# Shaping a minibinder against a Maribacter DUF2141 protein

Our target is a DUF2141 domain-containing protein from Maribacter.

Target sequence: MNNIFFALFIFFVCFVNAQEQHLSAQINGINSNEGKILYTIFSGKEGFPNDVDKAIKSGKILIENGGASIEIDLPKGEYAIMVFHDEDDNDELKTNWIGMPKEGVGNSNNHKGIPSYKKSVFKLIEDKSIVIELWYM

Starting minibinder: SIYEKYFEKFKEIQDKHFLGDNQNIDEDEFMKEIDEVKAEIIAETDFSEEEIREIYKEAYKEVRDKLDN

Predicted complex (target, then binder):
Amino acid sequence: MNNIFFALFIFFVCFVNAQEQHLSAQINGINSNEGKILYTIFSGKEGFPNDVDKAIKSGKILIENGGASIEIDLPKGEYAIMVFHDEDDNDELKTNWIGMPKEGVGNSNNHKGIPSYKKSVFKLIEDKSIVIELWYM
Amino acid sequence: SIYEKYFEKFKEIQDKHFLGDNQNIDEDEFMKEIDEVKAEIIAETDFSEEEIREIYKEAYKEVRDKLDN
């Protein structure tokens, strides 16, 4: 009896220290069901906004009935999220000659203009729901 | 130099549009101004498209650094 209770206590303490928080990010303003939503999550400014090799996570989300969401478990920390609507389904952001997006884009704090890690970062300290608004140029 | 002339032209446009209230950036006006500089460079120099893009990018680094402070 003591061994079972002690094992459960040790497991609970270890589980609490390793416990992740659930992030739900709703993607709004999607202008069509064509293609998919691509997202990239950074835990620091290095590589932000578009170097996938420096991101902690990236993924692709199907668009259903004009909606999409990111559902992910992450450790407590600071994160920034970039999102774009890959309308052509080619896994690339369409841009003009200076690299300005031609497709819908968004970020975790809905900052418009030049991408900024500082202006996109948020803290994940408990389960969190955010809304990311896409805008089209 | 010719390079410095066009670097400053791109930088002036970038500063004007990005260092103010960037929630209300007029992207059509911005691109019109940028494309006018590109057309001038094409008309007056032998710079390639890639070299023109590089001049733009070098000027952009200064604005980006200001916004990340």

Every structure and binding outcome I describe comes from computation, not from measurement.

## The surfaces around target Trp97 and Met100

We begin by changing the binder's phenylalanine 10 to valine. Phe10, in helix 1, rests against target Trp97. The variant's predicted grip is looser than before, so the starting sequence remains our working design. No reliable bound structure emerges; my guess is that valine is too short to reach the tryptophan.

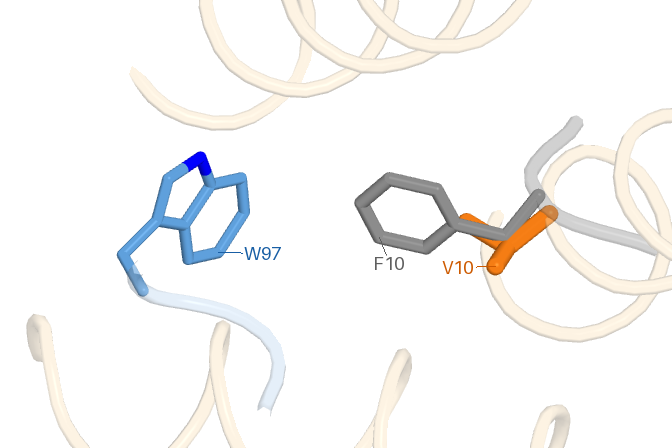
Phenylalanine 10 to valine beside target Trp97, with the old side chain gray, the new one orange and the target blue. Dashes in these pictures mark polar contacts in a single prediction; the text counts only contacts that most of the models share.

Next come asparagine 22 to tyrosine, methionine 31 to isoleucine and tyrosine 56 to leucine. The binder's loop residue Asn22 grazes target His111, Lys112, Gly113 and Lys119. Its Met31, in helix 2, meets target Asn96, Ile98 and Met100, and its Tyr56, in helix 3, meets the same Ile98. This variant is expected to bind far less tightly than the working design. It has no trustworthy placement. Disturbing two partners of target Ile98 may matter, but I can't separate the mutations.

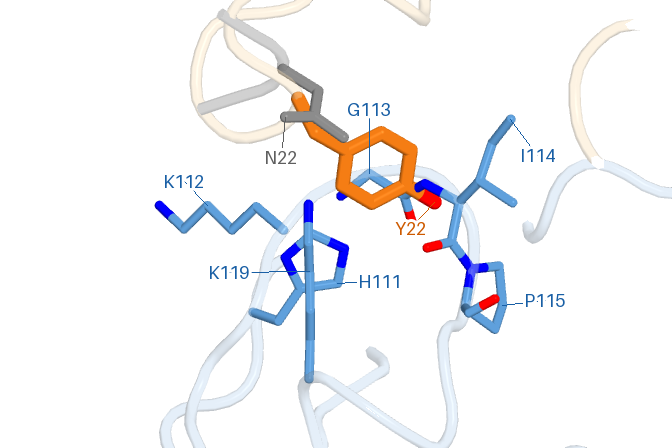
Asparagine 22 to tyrosine, laid onto the earlier pose, near target His111 through Pro115 and Lys119.

Now take phenylalanine 30 to leucine, isoleucine 34 to arginine and tyrosine 60 to phenylalanine. On the binder's helix 2, Phe30 covers target Ile98 and Met100, and Ile34 touches target Trp97. On helix 3, Tyr60 lies against target Ile114. Our calculations predict that this combination greatly weakens binding, and they leave its position uncertain. I suspect the arginine, which brings charge into a greasy contact, though it isn't tested alone.

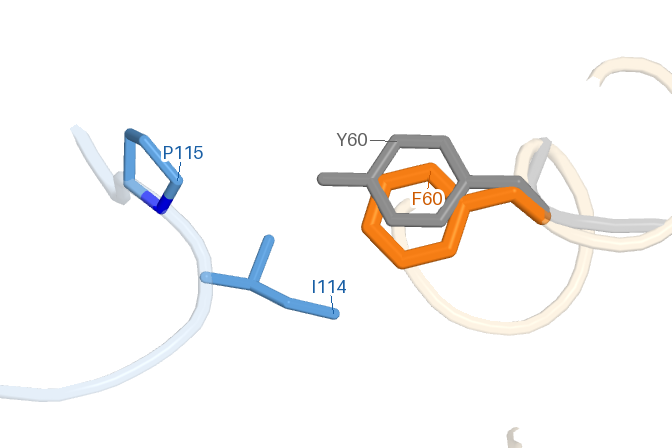
Tyrosine 60 to phenylalanine, laid onto the earlier pose, with target Ile114 and Pro115.

What about glutamate 27 to phenylalanine? Glu27, on the binder's helix 2, leans on target Met100 and Met137. The way I read the prediction, this is a gain for binding, and it becomes the working design. The new ring sits against target Met100, Gly113 and Trp135. That largely nonpolar patch probably suits an aromatic ring better than a carboxylate, which prefers water.

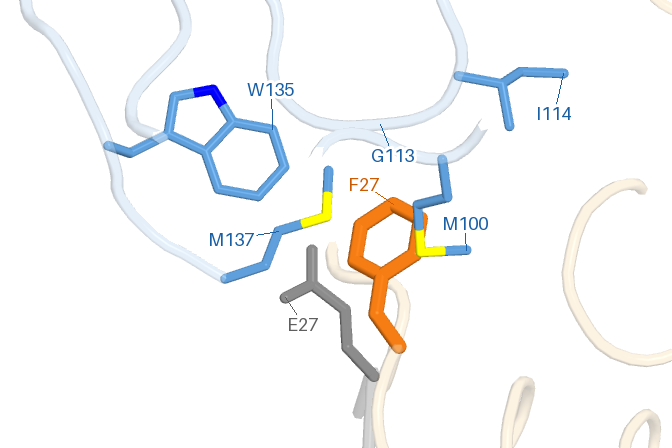
Glutamate 27 to phenylalanine among target Met100, Gly113, Ile114, Trp135 and Met137.

With Phe27 in the binder, we change lysine 38 to isoleucine, where helix 2 touches target Trp97. The modelled grip loosens, so the lysine stays. Isoleucine still reaches the tryptophan, but other contacts shuffle: binder Phe18 picks up target Gly113, for instance, while binder Phe10 leaves target Trp97 and binder Phe30 leaves target Ile98. Perhaps the whole binder sits less comfortably, but the local contact doesn't explain it.

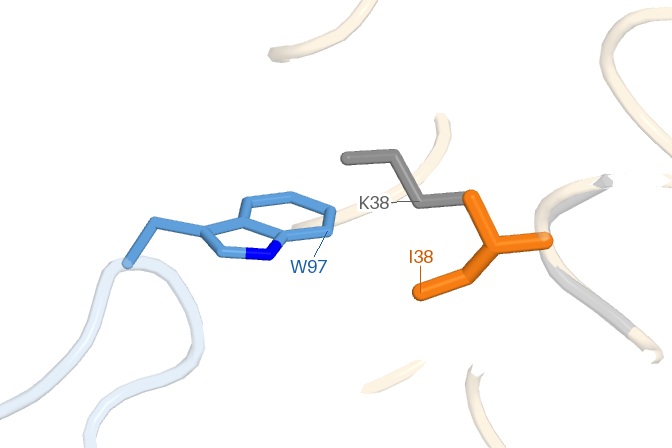
Lysine 38 to isoleucine beside target Trp97, with the old binder laid onto the new pose.

## Helix 3 and target Ile114

Over on helix 3, we try arginine 64 to lysine. The arginine only brushes target Phe48, Pro49 and Pro115. By prediction, this variant should bind about as well as the working design, which we keep. Lysine brushes just the proline. Exchanging positive side chains at such a marginal contact presumably changes little.

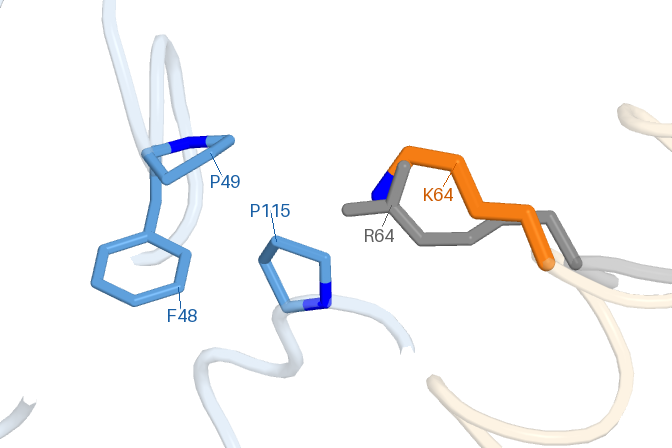
Arginine 64 to lysine near target Phe48, Pro49 and Pro115.

A turn further along is leucine 67 to lysine. The leucine nestles against target Ile114. In our computational screen, this mutation is predicted to weaken binding, and we leave it behind. The Ile114 contact disappears, the lysine lands near target Lys119, and binder Phe27 loses target Gly113. We seem to have traded hydrophobic packing for repulsion between positive charges.

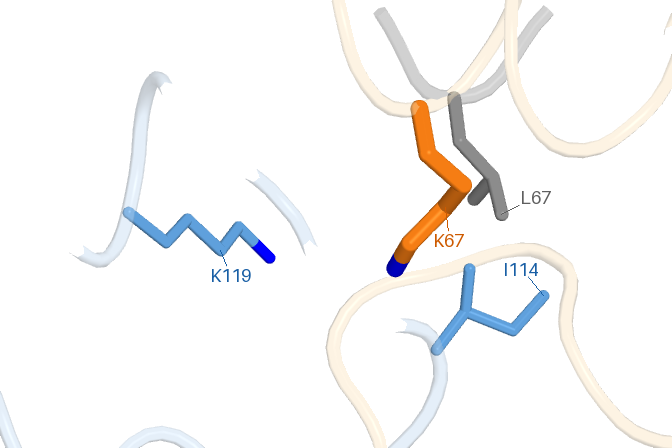
Leucine 67 to lysine with target Ile114 and Lys119.

Consider tyrosine 60 to asparagine together with aspartate 68 to asparagine. Binder Tyr60 rests on target Ile114, while binder Asp68 now only skims target Ser116. I read the pair as a predicted loss for binding. Binder Asn68 settles against the serine, but Asn60 hardly reaches the isoleucine. Binder Arg64 moves onto that isoleucine, and binder Phe27 loses target Met100. A short polar residue at position 60 may be the problem, though either mutation could contribute.

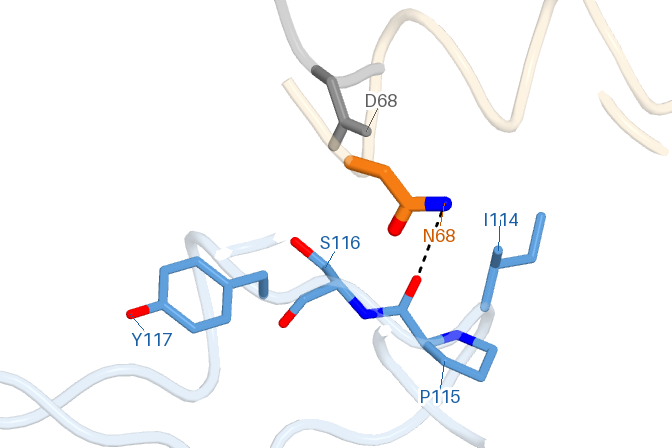
Aspartate 68 to asparagine alongside target Ile114, Pro115, Ser116 and Tyr117.

## The target loops carrying Trp97 and Gly113

Back on helix 2, we combine methionine 31 to tyrosine with lysine 38 to aspartate. The methionine touches target Asn96, Ile98 and Met100, and the lysine touches target Trp97. The computed grip is far looser than before, with no dependable structure to inspect. A rigid ring may not fit where flexible methionine does, and aspartate lacks lysine's long hydrocarbon stem.

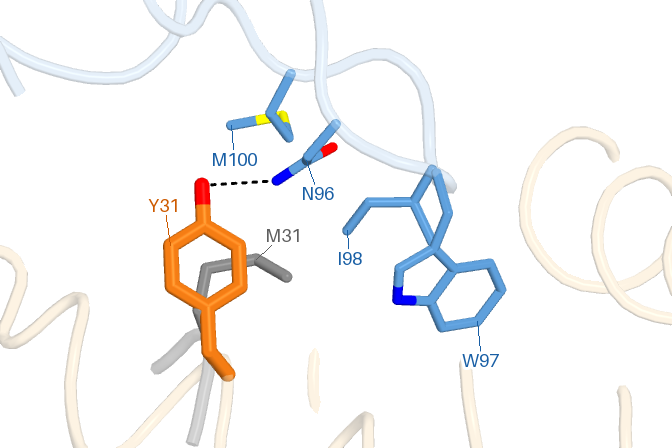
Methionine 31 to tyrosine with target Asn96, Trp97, Ile98 and Met100.

Another design brings isoleucine 25 to tyrosine, arginine 53 to phenylalanine and aspartate 68 to lysine. The binder's loop residue Ile25 contacts target Gly113. On its helix 3, Arg53 lies against target Trp97 and hydrogen-bonds to that residue's backbone, while Asp68 skims target Ser116. This variant is expected to bind much less tightly than the working design. Its placement is unresolved, so I can only suggest reasons: phenylalanine can't make arginine's hydrogen bond, and the new lysine may be unwelcome near target Lys118 and Lys119.

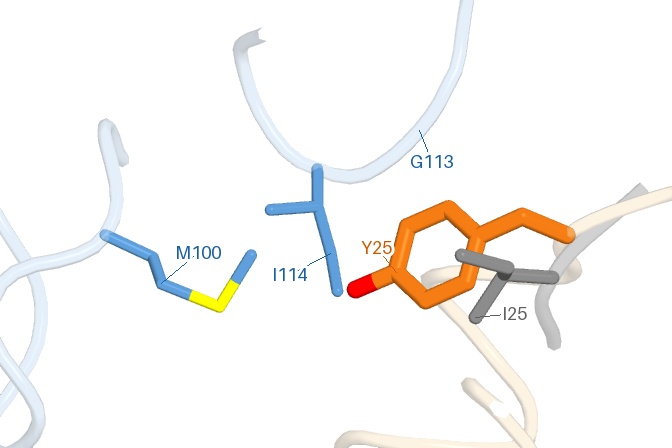
Isoleucine 25 to tyrosine near target Met100, Gly113 and Ile114.

Now we pair phenylalanine 18 to tryptophan with lysine 38 to glutamate. Binder Phe18, in helix 1, touches target Ile114, and binder Lys38 again touches target Trp97. Our calculations predict weaker binding, so the working design still carries only Phe27 as a change. Both new residues keep those partners, and binder Trp18 adds target Gly113. Helix 3 gains contacts too, but binder Phe27 loses target Met100 and Gly113. The larger ring may be displacing it, although I can't exclude the charge reversal.

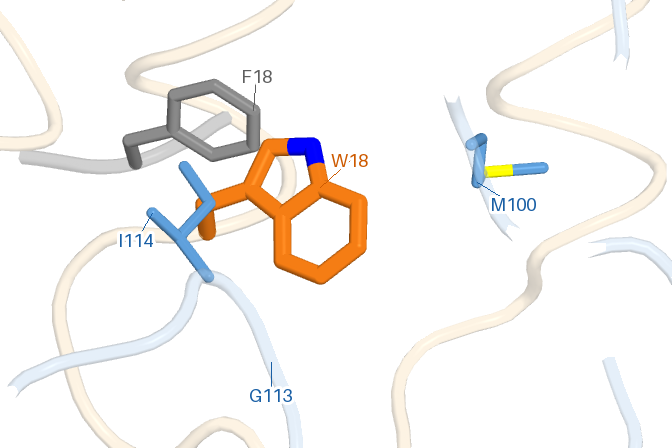
Phenylalanine 18 to tryptophan beside target Met100, Gly113 and Ile114.

Here are asparagine 22 to aspartate and aspartate 35 to glutamate. In the working design, Asn22 has no consistent partner, and Asp35, on helix 2, hydrogen-bonds to target Trp97. As I see it, the pair is a predicted gain for binding, and both mutations go forward.

Binder Asp22 lies against target His111 and Lys112 and forms a salt bridge with target Lys119, while binder Glu35 preserves the hydrogen bond. Among other shifts, binder Gln23 bonds to the backbone of target Asn110 and binder Val63 reaches target Ile114, though binder Phe10 and Phe27 let go of target Trp97 and Met100, respectively. An acid plausibly suits this lysine-rich stretch, but neither mutation can claim the credit alone.

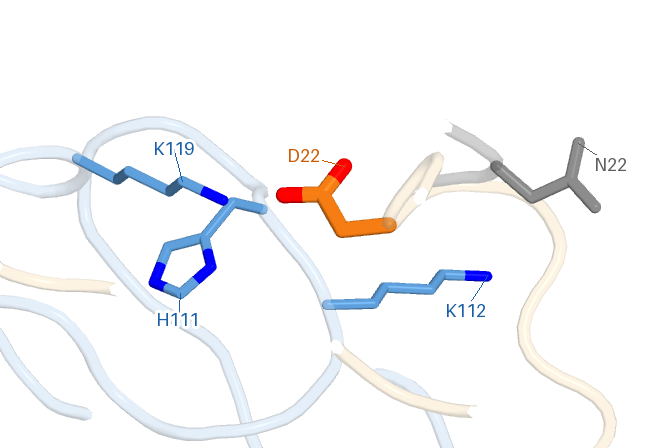
Asparagine 22 to aspartate with target His111, Lys112 and Lys119, the old binder laid onto the new pose.

## Along target Ile114 to Lys119

On that background, we change tyrosine 60 to glutamate, replacing a ring that rests on target Ile114. The prediction is that this variant should bind about as well as the working design, so it isn't adopted. Glutamate keeps the contact, perhaps through its methylene groups, which suggests that the ring is dispensable.

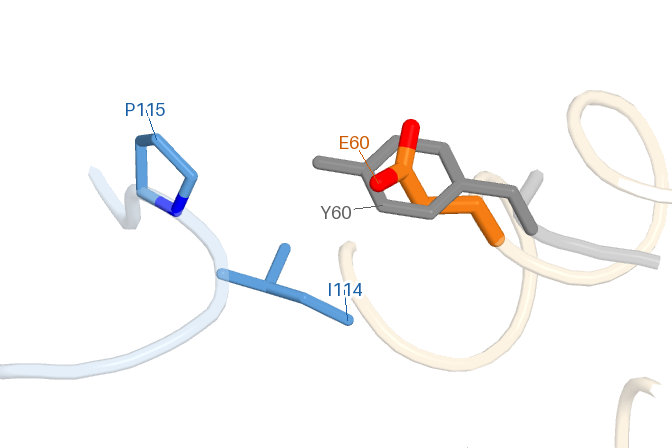
Tyrosine 60 to glutamate beside target Ile114 and Pro115.

Tyrosine 60 to glutamate now appears with glutamate 54 to glutamine and lysine 66 to isoleucine. Of these helix 3 residues, only the tyrosine has a steady partner, target Ile114. In our screen, the trio is predicted to strengthen binding, and all three enter the working design.

Binder Glu60 holds on to target Ile114, while Gln54 and Ile66 on the binder make no lasting contact. Elsewhere, binder Lys57 gains a hydrogen bond to the backbone of target Ile98, and binder Leu67 meets target Lys119. Since the glutamate alone changes little, one or both companions probably contribute, perhaps by adjusting how the helix sits.

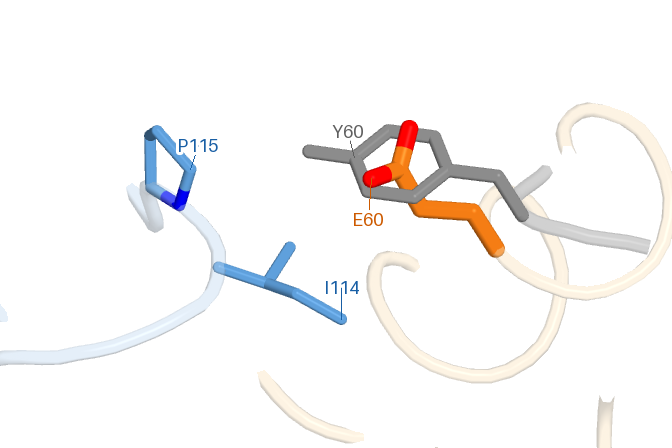
Tyrosine 60 to glutamate in the combined design, with target Ile114 and Pro115.

We turn to phenylalanine 18 to tyrosine, methionine 31 to histidine and aspartate 68 to asparagine. Binder Phe18 covers target Gly113 and Ile114, and binder Met31 covers target Ile98 and Met100. Binder Asp68 now touches target Lys45 and hydrogen-bonds to target Ser116 and the backbone of Tyr117 and Lys118. This variant's predicted grip is far looser, and we set it aside.

The tyrosine keeps both partners, but the histidine keeps only target Met100, and the asparagine only the bond to target Ser116. Binder Gln23, Ile25 and Phe30 also lose contacts, although binder Asp22 regains its salt bridge, which is absent from the working design. Poorer packing and lost backbone bonds could both be responsible.

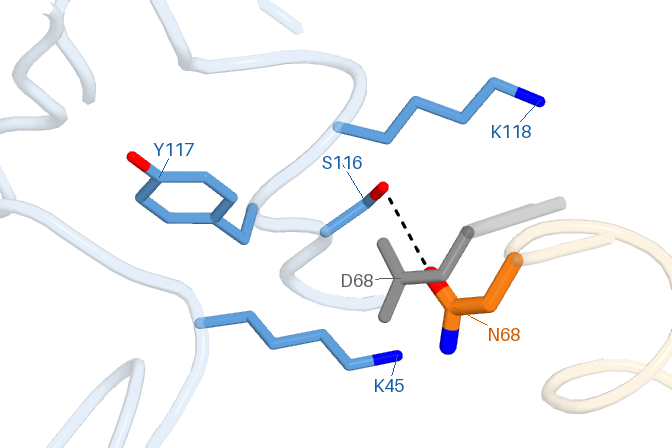
Aspartate 68 to asparagine among target Lys45, Ser116, Tyr117 and Lys118.

Then we have isoleucine 25 to glutamine with aspartate 68 to proline. Binder Ile25 now rests on target Lys112, and binder Asp68 holds the network I just described. To my eye, the prediction is a large loss for binding. Glutamine merely grazes target His111, Gly113 and Ile114, and proline grazes target Lys118. Binder Asp22 and Gln23 lose their hydrogen bonds, despite some new packing elsewhere on target Trp97 and Met100. Proline's side chain can't accept hydrogen bonds, which may explain part of the loss, but the loop is disturbed as well.

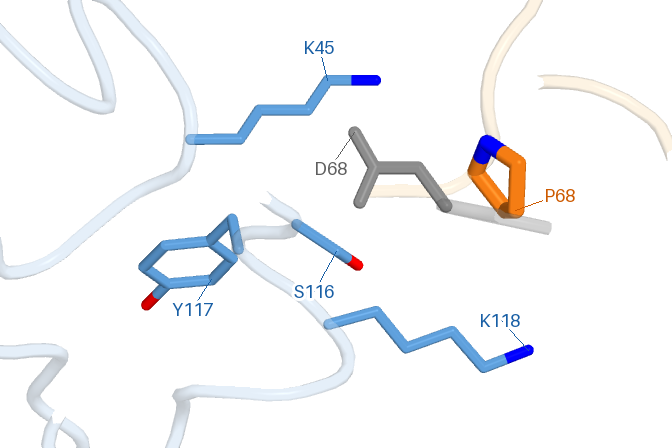
Aspartate 68 to proline among target Lys45, Ser116, Tyr117 and Lys118.

## The interface as a whole

The best design carries Asp22, Phe27, Glu35, Gln54, Glu60 and Ile66. It is predicted to bind far better than the start, with a confidently modelled interface.

Final sequence: SIYEKYFEKFKEIQDKHFLGDDQNIDFDEFMKEIEEVKAEIIAETDFSEEEIRQIYKEAEKEVRDILDN

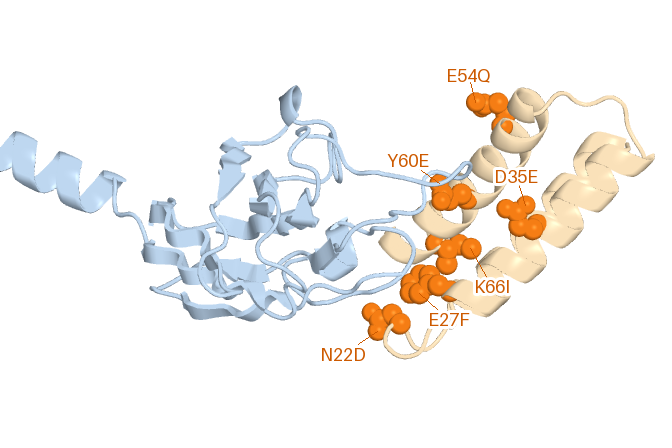
The final complex, with the target pale blue, the binder pale orange and side chains that differ from the start as orange spheres.

So what does this target want? The predictions favor nonpolar cover for two of its loops. On one, binder Ile34, Ile52, Lys38 and Arg53 surround target Trp97, while binder Phe30, Met31 and Tyr56 gather around target Ile98. On the other, binder Phe18, Val63 and Leu67 cover target Ile114, helped by a residue at position 60 long enough to reach it, whether tyrosine or glutamate. An aromatic ring at binder position 27, facing target Gly113 and Trp135, is the one gain shown in isolation.

Around that packing, the favored design places acids: Asp22 by target His111, Glu35 at target Trp97, and Asp68 against target Ser116 through Lys118. Its Gln23, Lys57 and Asn69 add hydrogen bonds.

The predictions argue against valine at binder position 10, isoleucine at 38, and a positive charge at 67 beside target Lys119. Less certainly, because those mutations come in groups, they also discourage rings at binder position 31, charge at 34, and giving up the aspartate at 68.